# Side-chain changes in a minibinder against universal stress protein UspA

The target was UspA, a universal stress protein from Micrococcaceae, although the sequence used may represent only one domain. The binding site comprised a strand near its C-terminus, together with neighbouring helices and loops.

Target sequence: MENTPSTKIIVGVDGSPQSIEALRYAAPLSKALGHELQAFASWLPRIALEDYTPDWAPEADARTALDAAITQAFGENVPENLTREVVMGPAAPTLIDASKDAAMLIMGTRGRGGFKGLLLGSVSSSLAAHAHCPVLIHHGEKTEK

Starting minibinder, 63 residues: GYEKIEQITDKLWVAFDLDSKTFPYVVQVADPEYGPNGFYTIFMAKKLKDALRFAKVHLKLMQ

Here is the predicted structure of the unmutated complex.
């Protein structure tokens, strides 16, 4: 029983309000299902630039952005079951690969998913077609004002 | 298209996606902002049991 790994829920986080809301939703869901929660970010090197600067650190920048998103989601009340993962590569392929070891992927959507829930963002569409675990698309709450 | 399998509440149900090869079992939410009889999909799974389990947990979280 000791050191048995839990199946994890992965949330794709890109710092958008939608991904932050998805992360907030995922915390109570992961506890209800008995899973670890992984906040997942990807990054790409800026290899197309001709004037590369040595101070540029894309992985460290991605970790800082992920930490900021977690703070924005939870403030001081970061869930105890949360882990962080930062992976080099495009978002869809890295999430598809990570899905092989996950119980669920959670993604936020920028809108309501289009007409009758059929329109997805490009990453979410790729996950719906190719992921190796169930996929949750979190639609943000309406602001009642 | 979709074929409803089990109504969980008046606004939440599990359906079969007739066009999906990967994740045919879906959980959907009614939303009139998507037009008359509008809805959107929140969960996609290969197995009916996973969709049903998610729908029940989701309902509890939304209270």
């Amino acid at each position: 029983m000791e050191n048995t790994p839990s199946t994890k829920i992965i949330v794709g986080v890109d710092g958008s309000p939608q991904s932050i809301e998805a992360l907030r939703y995922a915390a109570p869901l992961s506890k209800a299902l008995g899973h670890e929660l992984q906040a997942f970010a990807s990054w790409l090197p800026r290899i197309a630039l001709e004037d590369y600067t040595p101070d540029w650190a894309p992985e460290a920048d991605a970790r800082t952005a992920l930490d900021a998103a977690i703070t924005q989601a939870f403030g001081e009340n970061v869930p105890e079951n949360l882990t962080r993962e930062v992976v080099m590569g495009p978002a869809a392929p890295t999430l598809i690969d990570a899905s092989k070891d996950a119980a669920m992927l959670i993604m936020g959507t920028r809108g309501r998913g289009g007409f009758k829930g059929l329109l997805l963002g490009s990453v979410s569409s790729s996950l719906a077609a190719h992921a190796h675990c169930p996929v949750l698309i979190h639609h943000g709450e309406k602001t009642e004002k | 298209g979709y074929e409803k399998i089990e109504q969980i509440t008046d606004k939440l149900w599990v359906a079969f996606d007739l066009d999906s090869k990967t994740f045919p079992y879906v959980v959907q939410v009614a939303d009139p902002e998507y037009g008359p009889n509008g809805f959107y999909t929140i969960f996609m799974a290969k197995k009916l049991k996973d969709a049903l389990r998610f729908a029940k947990v989701h309902l509890k979280l939304m209270q």

Structures and effects on binding were all computed rather than measured, and should be read as plausible estimates. Each design was made from the running best, initially the starting minibinder, and compared with it.

## 1. Valine 57 to asparagine

The binder was changed from valine 57 to asparagine, and what followed was a large impairment of predicted binding. Val57, on the binder's helix, had rested against target Leu33, whereas the variant could not be placed confidently on the target. A polar amide was probably ill suited to this hydrophobic surface.

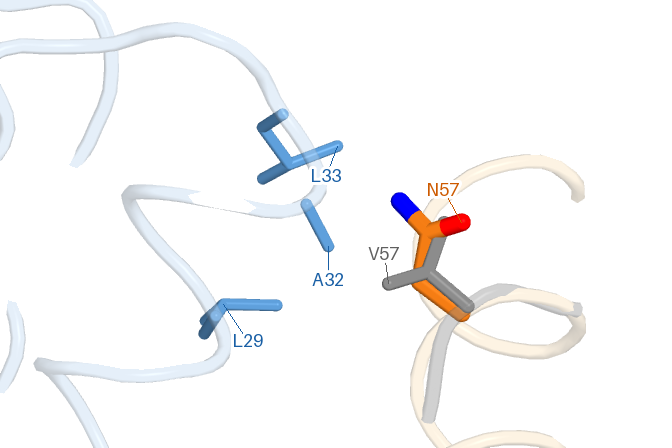
Valine 57 to asparagine, overlaid on the earlier pose, with the old side chain gray, the new one orange, and target Leu29, Ala32 and Leu33 blue. Dashes in these pictures mark polar contacts in a single prediction; the text counts only contacts that most of the models share.

## 2. Phenylalanine 39 to tyrosine and threonine 41 to isoleucine

Here phenylalanine 39 to tyrosine and threonine 41 to isoleucine were examined together, and predicted binding was essentially unaffected. Both lay in the binder's fourth strand, which paired with the target's strand. Position 39 lost its contact with target Lys116, and position 41 its backbone hydrogen bond to target His139. Binder Asp31 and Tyr34 also lost polar links to target Arg112, suggesting that these interactions were dispensable. Neither change was kept.

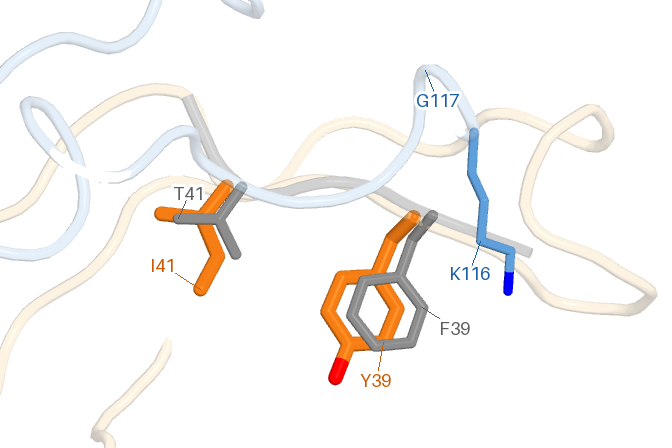
Phenylalanine 39 to tyrosine and threonine 41 to isoleucine, with target Lys116 and Gly117.

## 3. Threonine 41 to isoleucine

Threonine 41 to isoleucine alone was flagged as making little difference to predicted affinity. The backbone hydrogen bond to target His139 again disappeared, and isoleucine only grazed target Ile137 and His139. Its added hydrophobic surface apparently found little to cover, and Thr41 remained.

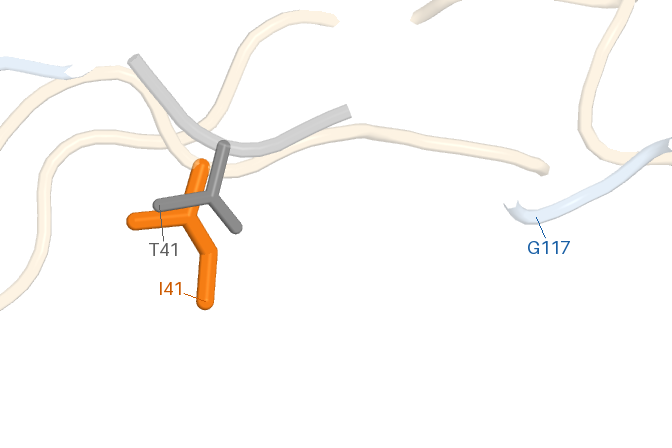
Threonine 41 to isoleucine, with target Gly117.

## 4. Threonine 22 to valine

The threonine 22 to valine form of the binder was predicted to grip the target more tightly, and became the running best. This loop position lay against target Ala129 before and after. Valine has nearly the shape of threonine, with a methyl replacing the hydroxyl, which may have better suited the nonpolar alanine, although the contacts alone did not explain the gain.

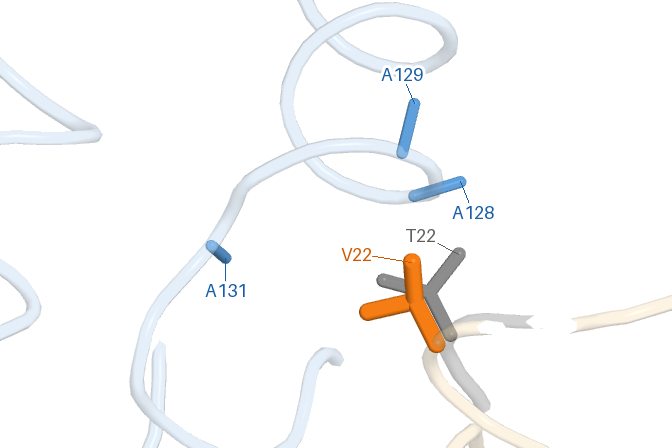
Threonine 22 to valine, with target Ala128, Ala129 and Ala131.

## 5. Aspartate 31 to threonine

Against the running best, the aspartate 31 to threonine variant was predicted to bind far more weakly. Asp31, in a binder loop, had formed a salt bridge with target Arg112, and with neutral threonine no reliable binding arrangement emerged. That bridge had vanished harmlessly in design 2, however, so aspartate may have mattered for another reason, such as shaping its loop.

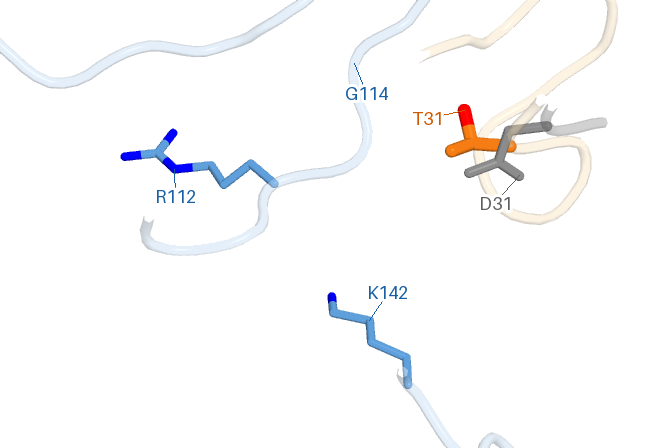
Aspartate 31 to threonine, with target Arg112, Gly114 and Lys142.

## 6. Methionine 44 to valine

Changing methionine 44 to valine brought a severe impairment of modelled binding. From the binder's fourth strand, methionine had reached target Ala128, Val135 and Ile137. Valine preserved the backbone hydrogen bond and packing with Val135 but lost the other contacts. The short, branched side chain seemingly could not span this hydrophobic patch.

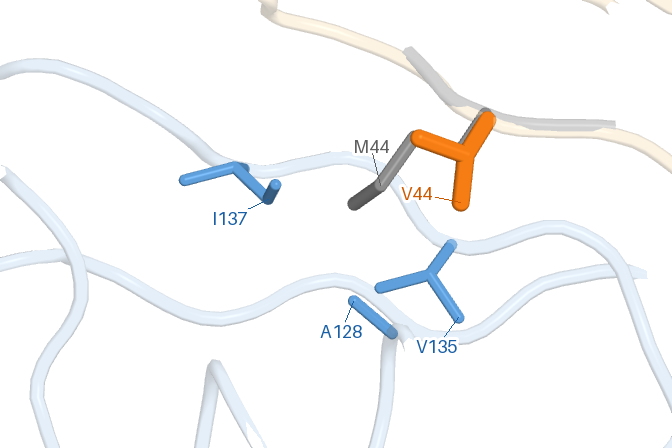
Methionine 44 to valine, with target Ala128, Val135 and Ile137.

## 7. Leucine 61 to tyrosine

When leucine 61 to tyrosine was examined, predicted binding was greatly diminished. Leu61, near the end of the binder's helix, had nestled against target Pro28 and Leu29, while the variant's position on the target was uncertain. A longer, rigid ring bearing a hydroxyl may not have fitted this nonpolar contact.

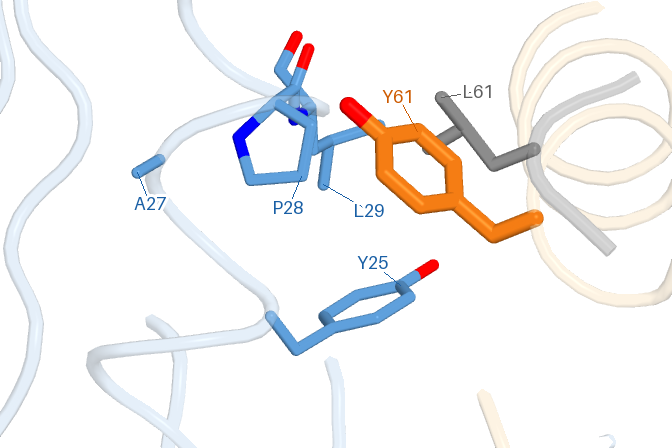
Leucine 61 to tyrosine, overlaid on the earlier pose, with target Tyr25, Ala27, Pro28 and Leu29.

## 8. Alanine 45 to leucine and valine 57 to tryptophan

Alanine 45 to leucine with valine 57 to tryptophan was flagged for a large loss of predicted affinity. In the running best, binder Ala45 sat against target Pro134, and Val57 lightly brushed target Leu29, Ala32 and Leu33. Enlarging both left no convincing model of the complex. Crowding was a plausible cause, but it could not be assigned to either change.

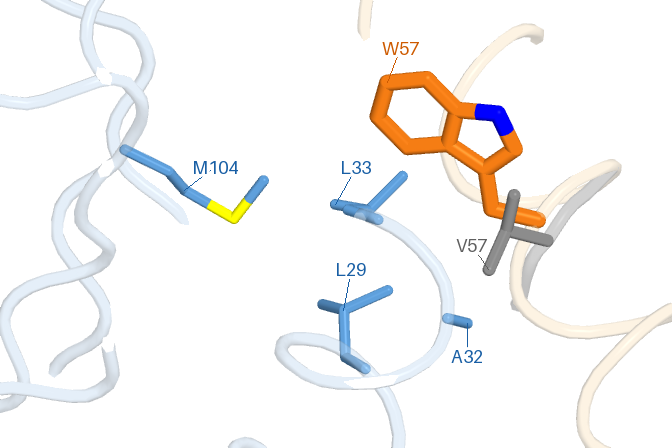
Valine 57 to tryptophan, with target Leu29, Ala32, Leu33 and Met104.

## 9. Isoleucine 42 to methionine

The isoleucine 42 to methionine form was predicted to hold the target far more tightly, and became the running best. This strand residue kept its backbone hydrogen bond with target Ile137 and added packing against target Leu136. Flexible, unbranched methionine probably reached surface that isoleucine could not.

Elsewhere, binder Tyr34 gained a hydrogen bond to target His139. The salt bridges from binder Asp31 to target Arg112 and from binder Glu33 to target Lys142 were lost, as was the contact of binder Tyr40 with Arg112.

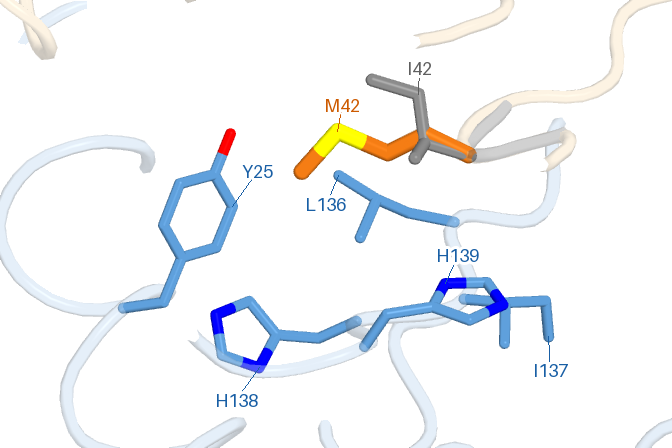
Isoleucine 42 to methionine, with target Tyr25 and Leu136 through His139.

## 10. Leucine 18 to phenylalanine and leucine 59 to lysine

Compared with the running best, the variant combining leucine 18 to phenylalanine and leucine 59 to lysine was predicted to bind more tightly, and both changes were carried forward. Neither loop position 18 nor helix position 59 touched the target consistently, before or after. The contacts therefore offered no explanation, and the two contributions could not be separated.

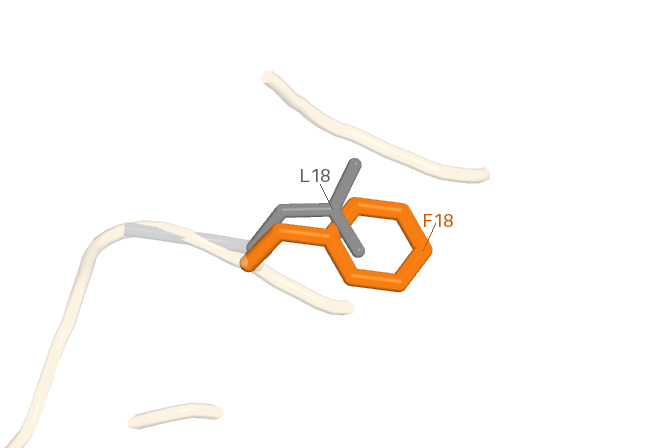
Leucine 18 to phenylalanine, with no target residue close enough to be drawn.

## 11. Arginine 53 to tryptophan and phenylalanine 54 to tyrosine

The binder was altered by arginine 53 to tryptophan and phenylalanine 54 to tyrosine, and a large impairment of predicted binding followed. Trp53 kept the contact with target Leu33 and added Met104. Tyr54 stayed against target Leu136 and hydrogen-bonded to Tyr25, but left Leu29. Binder Met42, Val57 and Leu61 lost contact with target Tyr25, Leu33 and Pro28, respectively. Together, the bulkier helix residues may have disturbed more packing than they supplied.

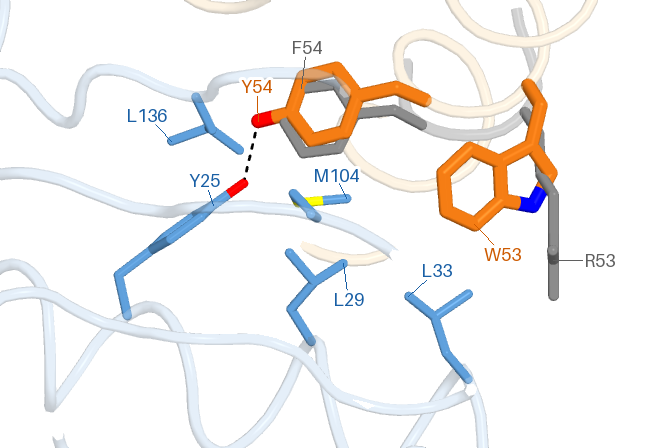
Arginine 53 to tryptophan and phenylalanine 54 to tyrosine, with target Tyr25, Leu29, Leu33, Met104 and Leu136.

## 12. Phenylalanine 23 to histidine

Here phenylalanine 23 to histidine was examined, and computed binding was about the same. In its binder loop, phenylalanine had covered target Ala128, Ala131, Cys133 and Val135. Histidine packed only against Ala131 but hydrogen-bonded to the backbones of Ala128, Ala131 and Cys133. Polar bonds apparently compensated for lost hydrophobic contact, and Phe23 was retained.

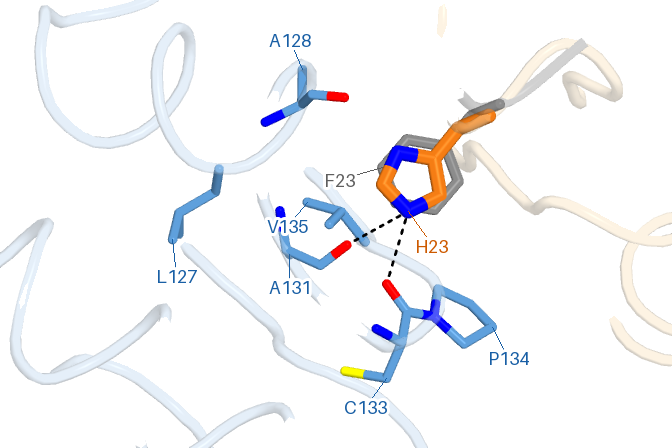
Phenylalanine 23 to histidine, with target residues including Ala128, Ala131, Cys133 and Val135.

## 13. Lysine 49 to tyrosine

Lysine 49 to tyrosine registered as neutral for predicted affinity and was not kept. Neither side chain at this helix position made lasting contact with the target, which probably accounted for the tolerance. Binder Arg53 gained a hydrogen bond to the backbone of target Leu33, without evident benefit.

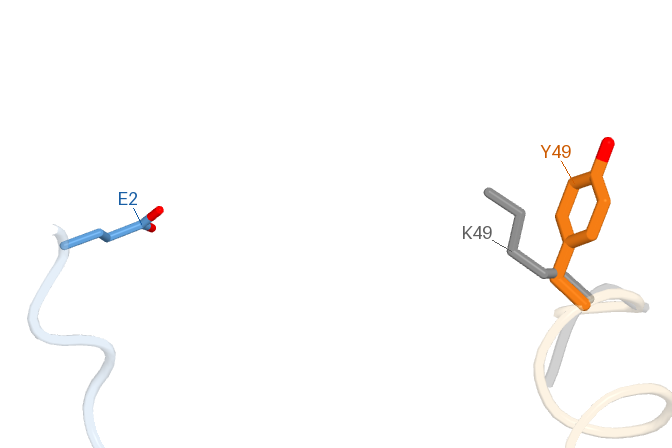
Lysine 49 to tyrosine, with target Glu2.

## 14. Valine 22 to threonine and valine 29 to leucine

The form carrying valine 22 to threonine and valine 29 to leucine was predicted to grip less tightly. Thr22 still touched target Ala129 and added a hydrogen bond to its backbone, while binder position 29, in the third strand, had no stable target contact either way. Binder Met42 lost its packing against target Tyr25 and Leu136. The decline agreed with the preference for valine in design 4, although the new leucine may have contributed.

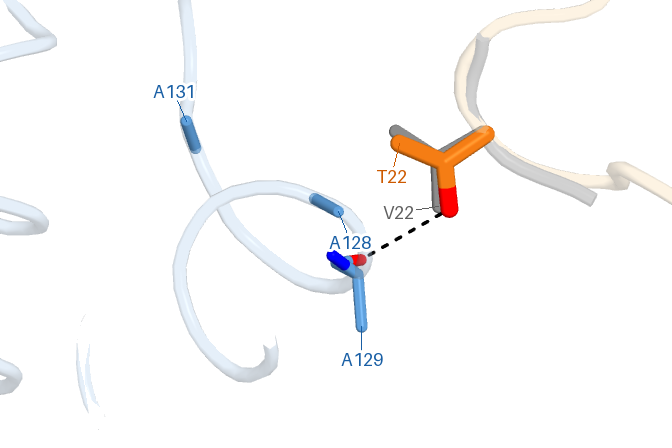
Valine 22 to threonine, with target Ala128, Ala129 and Ala131.

## 15. Phenylalanine 54 to leucine

The phenylalanine 54 to leucine variant and the running best were predicted to bind about equally. Leucine reached the same target residues, Leu29 and Leu136, suggesting that hydrophobicity mattered more here than aromaticity. Other contacts came and went, including the loss of that between binder Val57 and target Leu33, with no net effect. Phe54 remained.

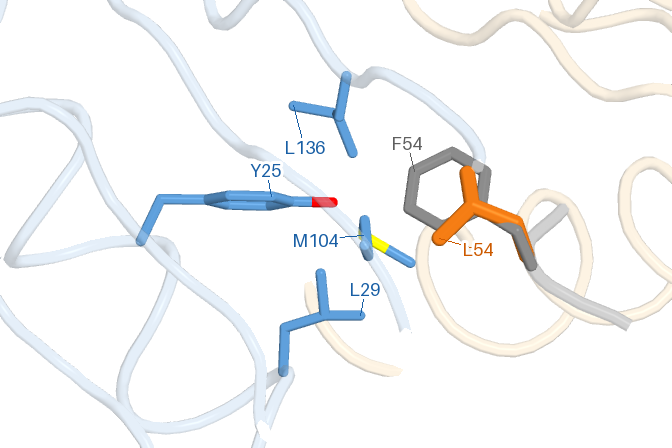
Phenylalanine 54 to leucine, with target Tyr25, Leu29, Met104 and Leu136.

## 16. Valine 22 to lysine and phenylalanine 23 to histidine

Changing valine 22 to lysine and phenylalanine 23 to histidine had no net effect on predicted binding. Lys22 exchanged target Ala129 for His130 and hydrogen-bonded to the backbones of His130 and Ala131, while binder His23 repeated the bonds of design 12. The target's exposed backbone thus seemed to offer this loop a comparable, polar way to engage. The pair was not adopted.

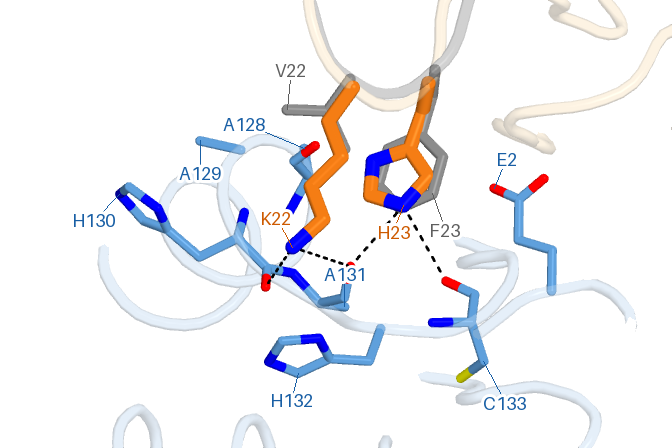
Valine 22 to lysine and phenylalanine 23 to histidine, with target Glu2 and Ala128 through Cys133.

## 17. Tyrosine 2 to phenylalanine

When tyrosine 2 to phenylalanine was examined, modelled binding was essentially unaffected. This residue of the binder's first strand had no persistent target contact with or without its hydroxyl. A new contact between binder Tyr34 and target Gly117 brought no apparent advantage, and the change was set aside.

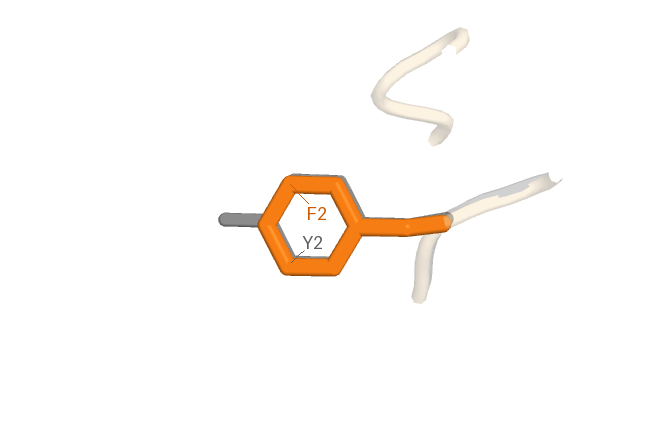
Tyrosine 2 to phenylalanine, with no target residue near enough to be shown.

## 18. Methionine 44 to tyrosine

Methionine 44 to tyrosine was flagged as roughly neutral for expected affinity. Tyrosine preserved the packing against target Ala128, Val135 and Ile137 and the backbone hydrogen bond with Val135. Set beside the valine of design 6, this suggested that reach across the patch mattered more than exact shape. Met44 was retained.

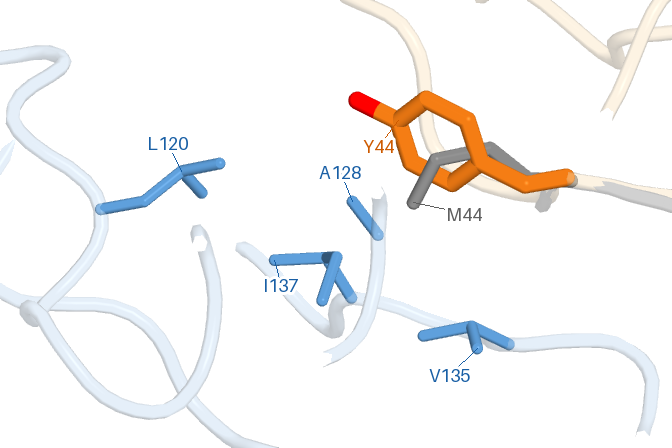
Methionine 44 to tyrosine, with target Leu120, Ala128, Val135 and Ile137.

## 19. Alanine 45 to methionine and valine 57 to glutamate

The form with alanine 45 to methionine and valine 57 to glutamate was predicted to hold the target far less tightly. The binder shifted, with Met45 meeting target Leu136 instead of Pro134, and Glu57 placing a charged side chain against target Leu33. Binder Val22 lost target Ala129, and binder Phe23 exchanged target Ala131 and Cys133 for Ser124 and Ile137. Bulk at position 45, charge at position 57, or both could have been responsible.

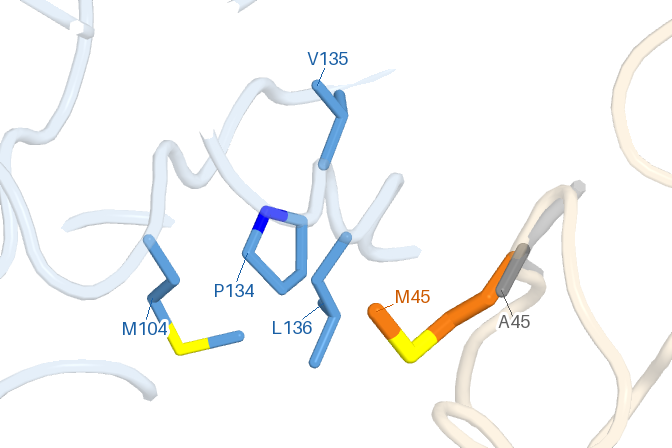
Alanine 45 to methionine, with the earlier binder overlaid on the new pose, beside target Met104, Pro134, Val135 and Leu136.

## The overall best design and the preferences of the site

Design 10 was the best overall, with a confidently modelled interface and predicted binding far better than the start's. It carried leucine 18 to phenylalanine, threonine 22 to valine, isoleucine 42 to methionine and leucine 59 to lysine.

Final sequence: GYEKIEQITDKLWVAFDFDSKVFPYVVQVADPEYGPNGFYTMFMAKKLKDALRFAKVHKKLMQ

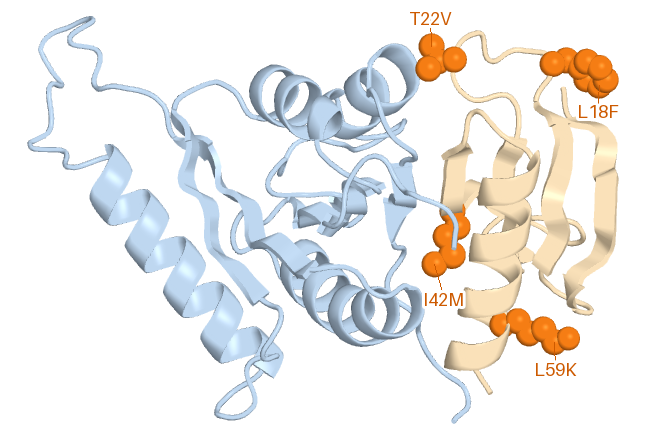
The whole final complex, with the target pale blue, the binder pale orange and side chains that differ from the start as orange spheres.

The predictions favored a binder strand paired through the backbones of positions 42 and 44 with target Ile137 and Val135, and surrounded by hydrophobic packing. Methionine was preferred to isoleucine at 42, where it met target Tyr25 and Leu136, and position 44 called for the reach of methionine or tyrosine. Binder Phe43 covered target Met104, Pro134 and Leu136, and binder Tyr40 lay against target His139, although neither was varied.

On the binder's helix, the predictions favored moderately sized nonpolar residues facing target Pro28, Leu29 and Leu33: phenylalanine or leucine at 54, valine at 57 and leucine at 61. Binder Arg53 rested on target Leu33, and the unvaried His58 hydrogen-bonded to target Tyr25. In the binder's loop, valine was preferred to threonine at 22, while histidine could replace Phe23, alone or with Lys22.

The predictions argued against valine at binder position 44, asparagine at 57, tyrosine at 61 and threonine at 31, even though the Asp31 salt bridge itself appeared expendable. They also disfavored enlarging positions 45 and 57 together, or 53 and 54 together. Overall, added hydrogen bonds offered no dependable advantage, and the modelled site was best served by hydrophobic side chains sized to the available space.